# Design review: an antibody Fv on the GyrI-like domain from Bacteroidota

## The starting design and how it sits

The target is a GyrI-like small molecule binding domain-containing protein from Bacteroidota; the chain used may be one domain of a longer protein.

Target sequence: MFTVKKIKAPVHIYFITQYPFPAGISKAWLELESYISERAGIKFYGVFDGQQYLAGCDSPNKLSVSRESLQEYIIPAGTYLAHTIHNWQDKKELIALTFQRMEEEPGCDKDSEDIEFYRSNTELVCLKSMK

The binder is an antibody Fv, a heavy and a light variable domain.

Starting design: VH: EVQLVESGGGLIQPGGSLRLSCVVSGFTIGDSIMSWIRQAPGKGLEWVSVINFFGYIYYADSVKGRFTISRDSSQNTLYLQMNSLRAEDTAVYYCARLTRNSAAWGQGTLVTVSS VL: DIQMTQSPSPLSASVGDRVTITCQASQDIKNILNWYQQKPGKAPKLLIHDASSLQAGVPSRFSGSGSGTDFTFTISSLQPEDIATYYCQQLKSYPRTFGGGTKVEIK

Here is the predicted structure of the unmutated complex.
Amino acid sequence: MFTVKKIKAPVHIYFITQYPFPAGISKAWLELESYISERAGIKFYGVFDGQQYLAGCDSPNKLSVSRESLQEYIIPAGTYLAHTIHNWQDKKELIALTFQRMEEEPGCDKDSEDIEFYRSNTELVCLKSMK
Amino acid sequence: EVQLVESGGGLIQPGGSLRLSCVVSGFTIGDSIMSWIRQAPGKGLEWVSVINFFGYIYYADSVKGRFTISRDSSQNTLYLQMNSLRAEDTAVYYCARLTRNSAAWGQGTLVTVSS
Amino acid sequence: DIQMTQSPSPLSASVGDRVTITCQASQDIKNILNWYQQKPGKAPKLLIHDASSLQAGVPSRFSGSGSGTDFTFTISSLQPEDIATYYCQQLKSYPRTFGGGTKVEIK
């Protein structure tokens, strides 16, 4: 069962570069995490645009790299389908399935990016835009 | 206080298997990038493997297909399962938390592969 | 894989000498290179990160420079306690390869 979530203000996400899906997913995360000494307080996001995958975070000041080396992705304000995967690290196969099922929901923007919000080590929120 | 303590090293015949353990304290292993690095006697450091916050894993080509890195967050322990051991795998094996700007190392555990 | 070529190895010098160690990467690693000191029987210790940034508590006689493919580690005035093997490591991409090491000895 999907829920509807309203994102009231744009969310700014910072990342190093994009990688081809699916082979580049692990490389994206390993690269981003290499700039982090302390994880606490950082919100992580994955974004897939249909071809390219990026791994990013909300806390550019906690990355040991200059801002000039970072790219920015903006999650627009708006209404989103949402689903939380609990203990997601053991259930990574459910991520793609969740987005496939979201695309079957009335009002889903099927052409929008798949957004993965890593709320914690145990909770991943899948987000997809509504029309 | 950050501590990393390796164990499980020893003498093994070629073709054998060993499992190394690294118990950590002072931090949560599931929130850390954890690596295995080895050093053959009298030789330099060789990067072996990494597991990140998200469970993504890389191996050096020299060990790929034979070694498996894993962790148990409930026991705060990193593992290295070593199969099909060869003489060239003889080394002190270090457990480490390495980021771009910080490092914490264990004391190492010796693995000797000899007939 | 990115290969790291480190020289000289070994190196003998007198107390008070300026010691220079170089590390060359097989491809551009920007400034994403760390220097370690390892004393016999001990685990390595991080001295310098991002090519030139000293770790807290590391004496100012240690320094690093370079970017791209060519990197230099310098001890401005060698002390007896600096007898060790020094390693560079690139952290730009996996595998995060080490240089071959430079054993520094006192004449």

Every structure and every outcome below was computed, and nothing was measured at the bench. Binder residues carry the prefix H: or L:, and residues without a prefix belong to the target. Numbering runs sequentially along each chain, so it will not match the usual antibody schemes.

The starting design sat mainly on a helical stretch of the target, from I25 to Y35, with further contacts on a second helix (W88, Q89, K92), two strand residues (F44, Y118) and nearby loops. The heavy chain did most of the work. In its second loop, H:F54 lay among W29, F44, W88 and Y118, while its backbone hydrogen-bonded to K92. H:Y56 covered I25, S26, W29, L30 and K92. H:N52 and H:F53 both met E33, and H:N52 also hydrogen-bonded to it. In the first loop, H:D31 rested against R39 and hydrogen-bonded to N121, and H:I33 touched E33. In the third, H:R100 lay on Y35 and hydrogen-bonded to the backbone of S64, while H:N101 hydrogen-bonded to S37. The framework residue H:R71 reached Q89. The light chain added L:I32 on Y35, L:Y94 on L30 and L:R96 on S34.

## The R39 and N121 edge, and the helix under H:Y56

Round 1 combined H:D31E with H:S102G. The pair was predicted to be harmful, so the starting design remained the running best. Before the change, H:D31 rested against R39 and hydrogen-bonded to N121; H:E31 kept the hydrogen bond but lost R39. Both residues are acidic, so the extra length of glutamate may explain the poorer fit. H:S102 had no lasting contact with the target, and neither did its glycine replacement. H:Y56 also lost L30, and the two substitutions were not separated.

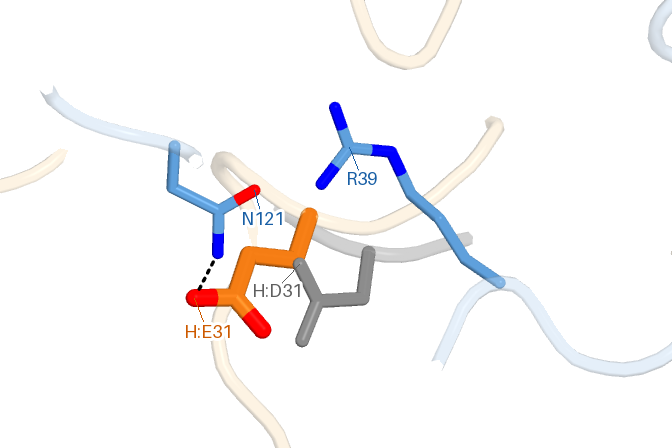
H:D31E near target residues R39 and N121, with the old side chain in gray, the new one in orange and the target's residues in blue. In every panel, a dashed line is a polar contact in that particular model; the text follows the consensus of the predictions, so the two can differ.

Round 2 tried H:Y56L with L:D50L. Computed binding went down sharply, and neither substitution was kept. H:Y56 had covered I25, S26, W29, L30 and K92, whereas L:D50 had no lasting contact. The model could not place the variant with confidence, so its new contacts cannot be read. The old contacts show what was at stake at H:56, but not which substitution did the damage.

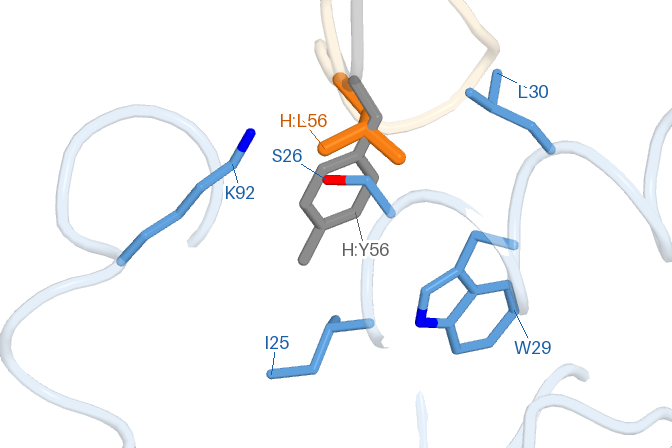
H:Y56L over target residues I25, S26, W29, L30 and K92.

## The aromatic patch and its E33 rim

Round 3 carried H:G30L, H:F54Y and L:R96N. It was a far poorer predicted binder than the running best, which stayed unchanged. H:G30 had only skimmed N121, H:F54 sat in the patch formed by W29, F44, W88 and Y118, and L:R96 lay against S34. No trustworthy placement came back for the variant. One possible reason is size: leucine puts a bulky side chain at H:30, where glycine had none. The trial cannot say whether H:F54Y or L:R96N also contributed.

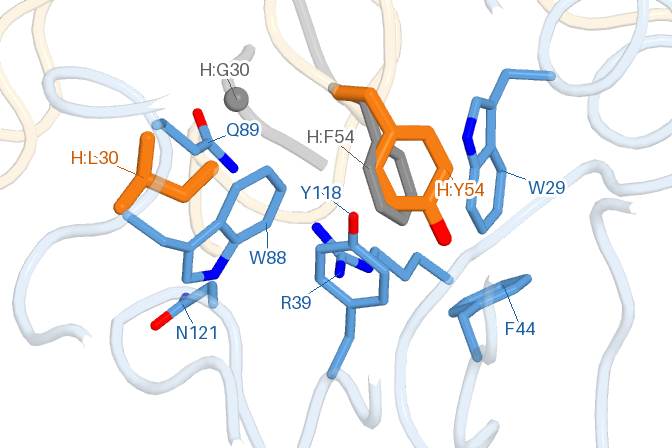
H:F54Y and H:G30L near target residues W29, R39, F44, W88, Q89, Y118 and N121.

Round 4 joined H:I33A, H:Y56A and H:Y58V. This set was predicted to be harmless, ranking about level with the running best, and it was not carried forward. H:A33 kept only a trace of the old contact with E33. H:A56 held on to S26 and L30 but gave up I25, W29 and K92. H:V58 settled on L30, which H:Y58 had only grazed. Elsewhere, H:F53 moved off E33 and onto W88 and N121, the backbone of H:D31 gained a hydrogen bond to R39, and H:R100 lost its bond to the S64 backbone. The gains may have offset the losses. The large contact area of H:Y56 was therefore not indispensable in this combination.

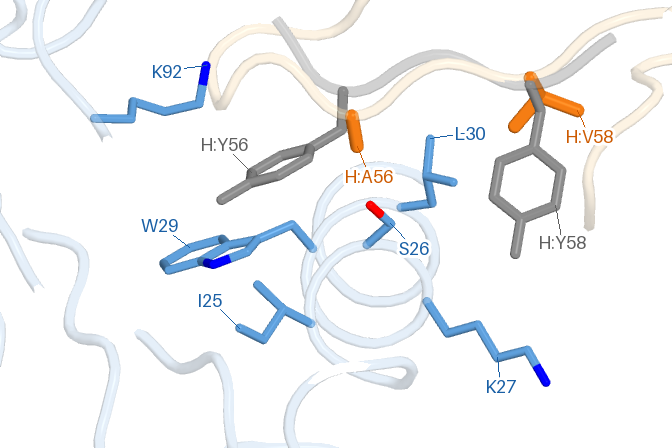
H:Y56A and H:Y58V beside target residues I25, S26, K27, W29, L30 and K92.

Round 5 put H:N52I, H:F54Y and H:Y56R into the second heavy loop together. The trio was predicted to impair binding severely, and the running best did not change. H:N52 had lain on L30 and E33 and hydrogen-bonded to E33; H:F54 had filled the aromatic patch and H:Y56 had covered the helix. The variant's placement was too uncertain to interpret. Isoleucine cannot hydrogen-bond through its side chain, so losing the polar partner for E33 may have hurt, though all three substitutions remain suspects.

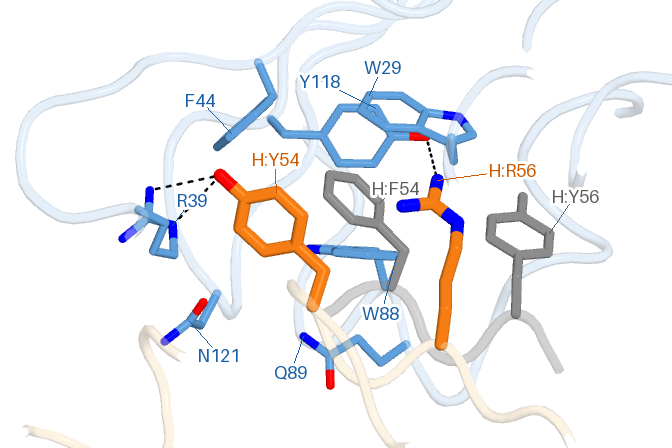
H:F54Y and H:Y56R near target residues W29, R39, F44, W88, Q89, Y118 and N121.

Round 6 made one substitution, H:F54K. It ranked far better and became the running best. H:F54 had touched W29, F44, W88 and Y118, with a backbone hydrogen bond to K92. H:K54 kept all of these and added contact with E33, including a salt bridge. The likely benefit is charge: lysine gave acidic E33 an opposite partner while its long chain still covered the aromatic residues. Because nothing else changed, the predicted gain belongs to this substitution in this setting.

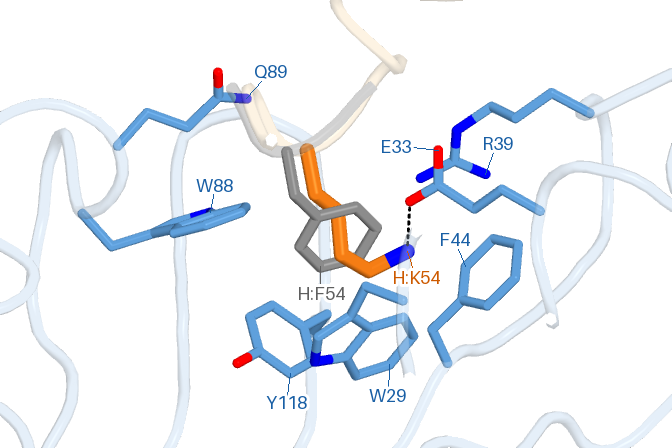
H:F54K among target residues W29, E33, R39, F44, W88, Q89 and Y118.

Round 7, now built on H:K54, brought in H:D31W, H:I33M and H:F53Y. Its predicted ranking fell far below the running best, which was retained. In that design H:D31 formed a salt bridge with R39 and a hydrogen bond to N121, H:I33 touched E33, and H:F53 lay on E33, R39 and F44 with backbone hydrogen bonds to E33 and Q89. The variant could not be placed reliably. Tryptophan has no negative charge to offer R39, which may be part of the problem, but the three changes were never told apart.

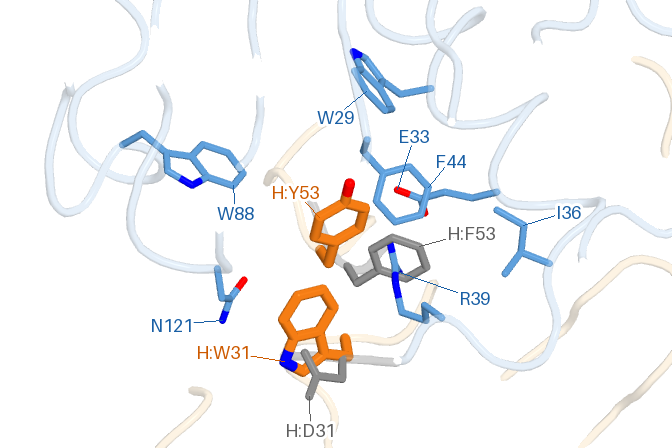
H:F53Y and H:D31W near target residues W29, E33, I36, R39, F44, W88 and N121.

Round 8 paired H:Y56F with H:R100N. The result was a poorer predicted binder, and neither substitution was adopted. H:F56 stayed on I25, S26, W29 and L30 but lost K92. H:N100 no longer reached Y35 or the backbone of S64, hydrogen-bonding to the backbone of S34 instead, while L:I32 picked up contact with Y35. Asparagine is shorter than arginine, which may account for the lost reach at H:100. The share owed to H:Y56F is unknown.

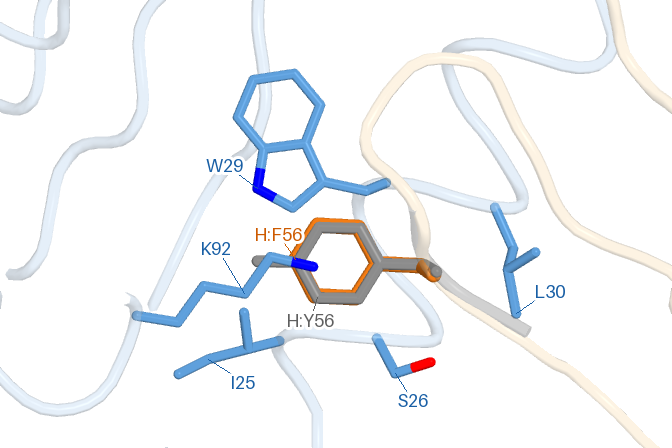
H:Y56F over target residues I25, S26, W29, L30 and K92.

Round 9 tested H:F53Y alongside H:K54A. Computed binding dropped steeply, and the running best held. H:Y53 kept E33 and R39 but lost F44 and the backbone hydrogen bonds to E33 and Q89. H:A54 kept only W88 and the backbone bond to K92; its contacts with W29, E33, F44 and Y118 went, along with the salt bridge. H:V50 gained L30, while H:Y56 lost it. Alanine is probably too small to fill the patch, though H:F53Y may have added to the harm.

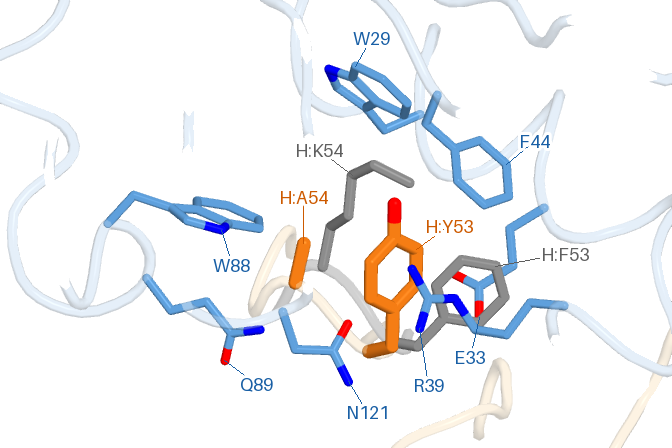
H:F53Y and H:K54A near target residues W29, E33, R39, F44, W88, Q89 and N121.

## The third heavy loop, from S34 to S64

Round 10 introduced H:G55L, H:Y58H and H:R100I. The combination was predicted to be strongly harmful and was not kept. H:G55 had made only slight contact with Q89 and K92, H:Y58 had lain on L30, and H:R100 had covered Y35 and hydrogen-bonded to the S64 backbone. No dependable placement was obtained. Isoleucine at H:100 cannot replace that side-chain hydrogen bond, which is one plausible cause among three substitutions.

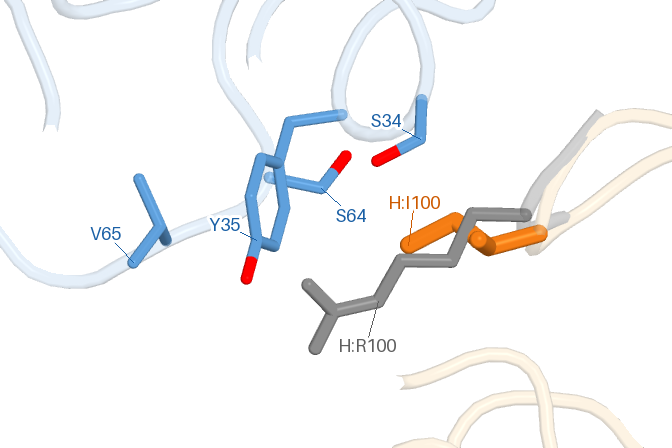
H:R100I laid onto the earlier design's pose, near target residues S34, Y35, S64 and V65.

Round 11 set H:G30S together with H:N101D. The pair was predicted to improve binding and became the running best. H:G30 had made a backbone hydrogen bond to N121, and H:S30 kept only a light touch there. H:D101 hydrogen-bonded to S37, as H:N101 had. These contacts do not explain the gain, and the credit cannot be divided between the two.

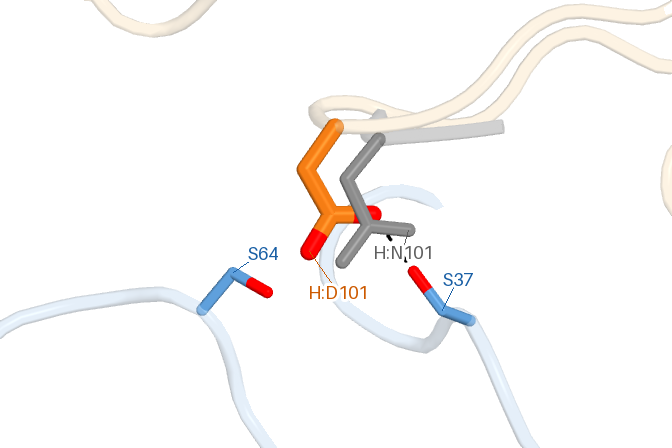
H:N101D near target residues S37 and S64.

Round 12 changed H:R100Y and L:Y94L. It ranked far worse, leaving the running best in place. H:Y100 still lay on Y35 and S64 and formed a backbone-to-backbone hydrogen bond with S34, but it lost the side-chain bond to the S64 backbone. L:L94 stayed on L30. H:D101 gained a hydrogen bond to S64, H:Y58 lost L30, and H:K54 came close to R39. Repulsion between those two positive charges may have contributed, but the contacts do not clearly account for so large a drop.

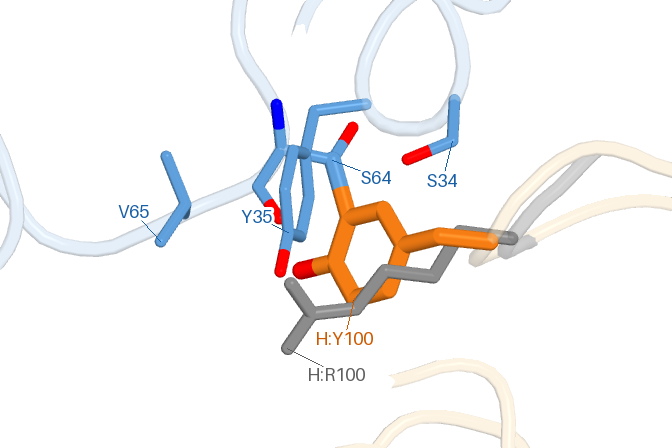
H:R100Y near target residues S34, Y35, S64 and V65.

## Between E33 and R39

Round 13 was H:N52S alone. This single substitution was predicted to be very harmful, so H:N52 stayed. The asparagine had lain on L30 and E33 and hydrogen-bonded to both E33 and the backbone of W29. The serine kept L30 and the E33 bond but lost the W29 one. Around it, H:K54 exchanged its salt bridge with E33 for a backbone hydrogen bond and moved near R39, H:I33 lost E33, H:F53 lost I36, and H:V50 gained L30. Losing the favorable charge pairing at H:54 is a likely reason for the fall.

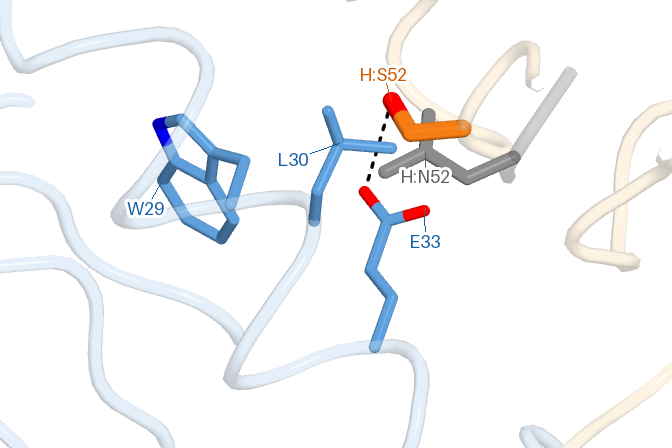
H:N52S near target residues W29, L30 and E33.

Round 14 combined H:I33P, H:Y56F and H:T99P. Together they made a far poorer predicted binder, and the running best was unchanged. H:I33 had touched E33, H:Y56 had covered I25, S26, W29, L30 and K92, and H:T99 had lain on S37 and hydrogen-bonded to it. The new placement could not be trusted. Proline has no hydroxyl with which to keep the S37 bond, a possible part of the loss, but the trial does not isolate it.

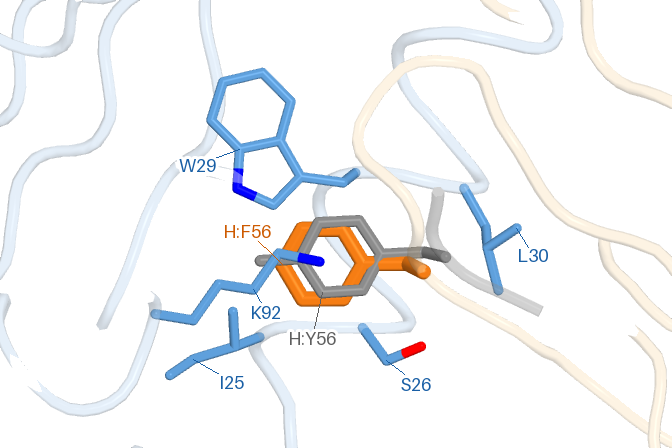
H:Y56F over target residues I25, S26, W29, L30 and K92.

Round 15 put in H:N52S, H:K54F and H:R100H. This trio was a better predicted binder and became the running best. H:S52 again kept L30 and the hydrogen bond to E33. H:F54, the residue the starting design had, covered W29, R39, F44, W88 and Y118, with backbone hydrogen bonds to E33 and K92 in place of lysine's salt bridge. H:H100 lay on S34 and Y35 and hydrogen-bonded to S34 through both side chain and backbone, giving up S64. H:I33 gained S34, H:V50 gained L30 and H:D101 gained S64; H:F53 lost I36, H:Y58 lost L30 and H:T99 lost its contact with S37. Neutral phenylalanine may sit more easily beside positive R39 than lysine did next to H:S52. Still, only the trio was tested, so none of its members can take the credit.

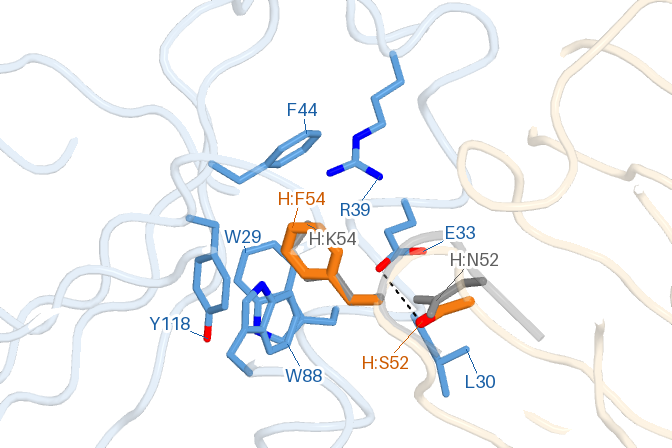
H:K54F and H:N52S near target residues W29, L30, E33, R39, F44, W88 and Y118.

Round 16 added H:S52D, H:D101Y and L:Y94M. Predicted binding was heavily impaired, and none of the three was carried forward. H:D52 lost L30 and its hydrogen bond to E33, leaving two negative charges close together. H:Y101 gained Y35 and S37, including hydrogen bonds to S37, and kept S64. L:M94 stayed on L30 without the hydrogen bond to its backbone. H:Y58 gained S26 and L30, while H:F54 lost its backbone bond to E33, and H:T99 and H:S102 lost their bonds to S37. Repulsion between H:D52 and E33 is a likely contributor, and the new contacts of H:Y101 did not rescue the design.

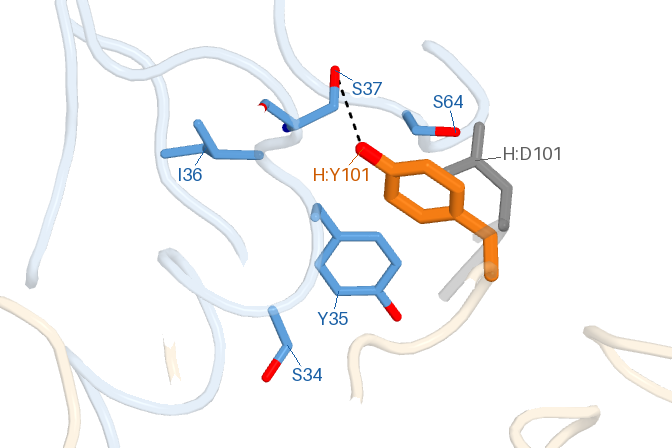
H:D101Y near target residues S34, Y35, I36, S37 and S64.

## The final design

The design from round 15 finished as the overall best and ranked far better than the start. It differs from the starting design by H:G30S, H:N52S, H:R100H and H:N101D; position H:54 went to lysine and came back to phenylalanine.

Final design: VH: EVQLVESGGGLIQPGGSLRLSCVVSGFTISDSIMSWIRQAPGKGLEWVSVISFFGYIYYADSVKGRFTISRDSSQNTLYLQMNSLRAEDTAVYYCARLTHDSAAWGQGTLVTVSS VL: DIQMTQSPSPLSASVGDRVTITCQASQDIKNILNWYQQKPGKAPKLLIHDASSLQAGVPSRFSGSGSGTDFTFTISSLQPEDIATYYCQQLKSYPRTFGGGTKVEIK

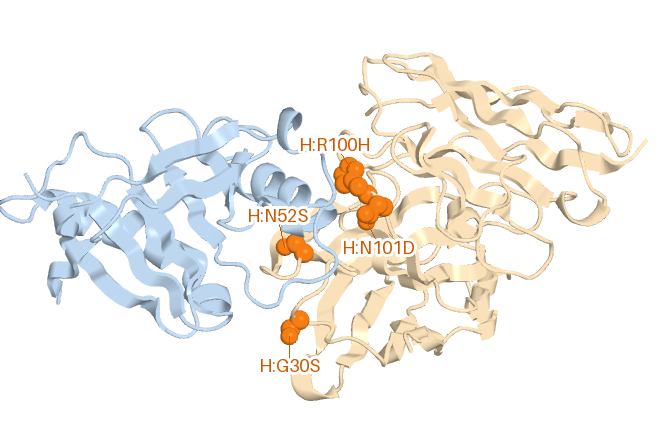
The whole final complex, with the target in pale blue, the binder in pale orange and the side chains that differ from the start as orange spheres.

## What this target wants from a binder

The predictions favor a second heavy loop that fills the patch of W29, F44, W88 and Y118. At H:54, a large side chain that covers those residues did best: lysine, with its salt bridge to E33, was a clear gain alone, and phenylalanine served in the final combination. Alanine and tyrosine appeared only in losing sets. The choice at H:54 seems tied to H:52, where serine fared badly beside lysine but was part of the best design beside phenylalanine. A small polar residue able to hydrogen-bond to E33 suits H:52; isoleucine and aspartate both came in losing groups, and a negative charge there faces E33 directly.

At H:31, aspartate is favored for its pairing with R39 and its bond to N121. Glutamate and tryptophan did worse, though always in company. H:F53 is best left alone on present evidence, since tyrosine there appeared only in losing sets. H:Y56 offers broad contact with the helix, yet alanine was tolerated in one combination, so its importance remains open.

In the third heavy loop, H:100 favors a polar side chain that can reach S34 and Y35. Histidine did so in the best design, while asparagine, isoleucine and tyrosine all accompanied losses; polarity alone is evidently not enough. Aspartate at H:101 arrived with a gain, though its own share is unproven. On the light chain, L:Y94 is worth keeping for its contact with L30, with the caution that its replacements were never tested alone.

The main things to avoid are negative charge next to E33, loss of bulk at H:54 and, more tentatively, a bulky side chain at H:30.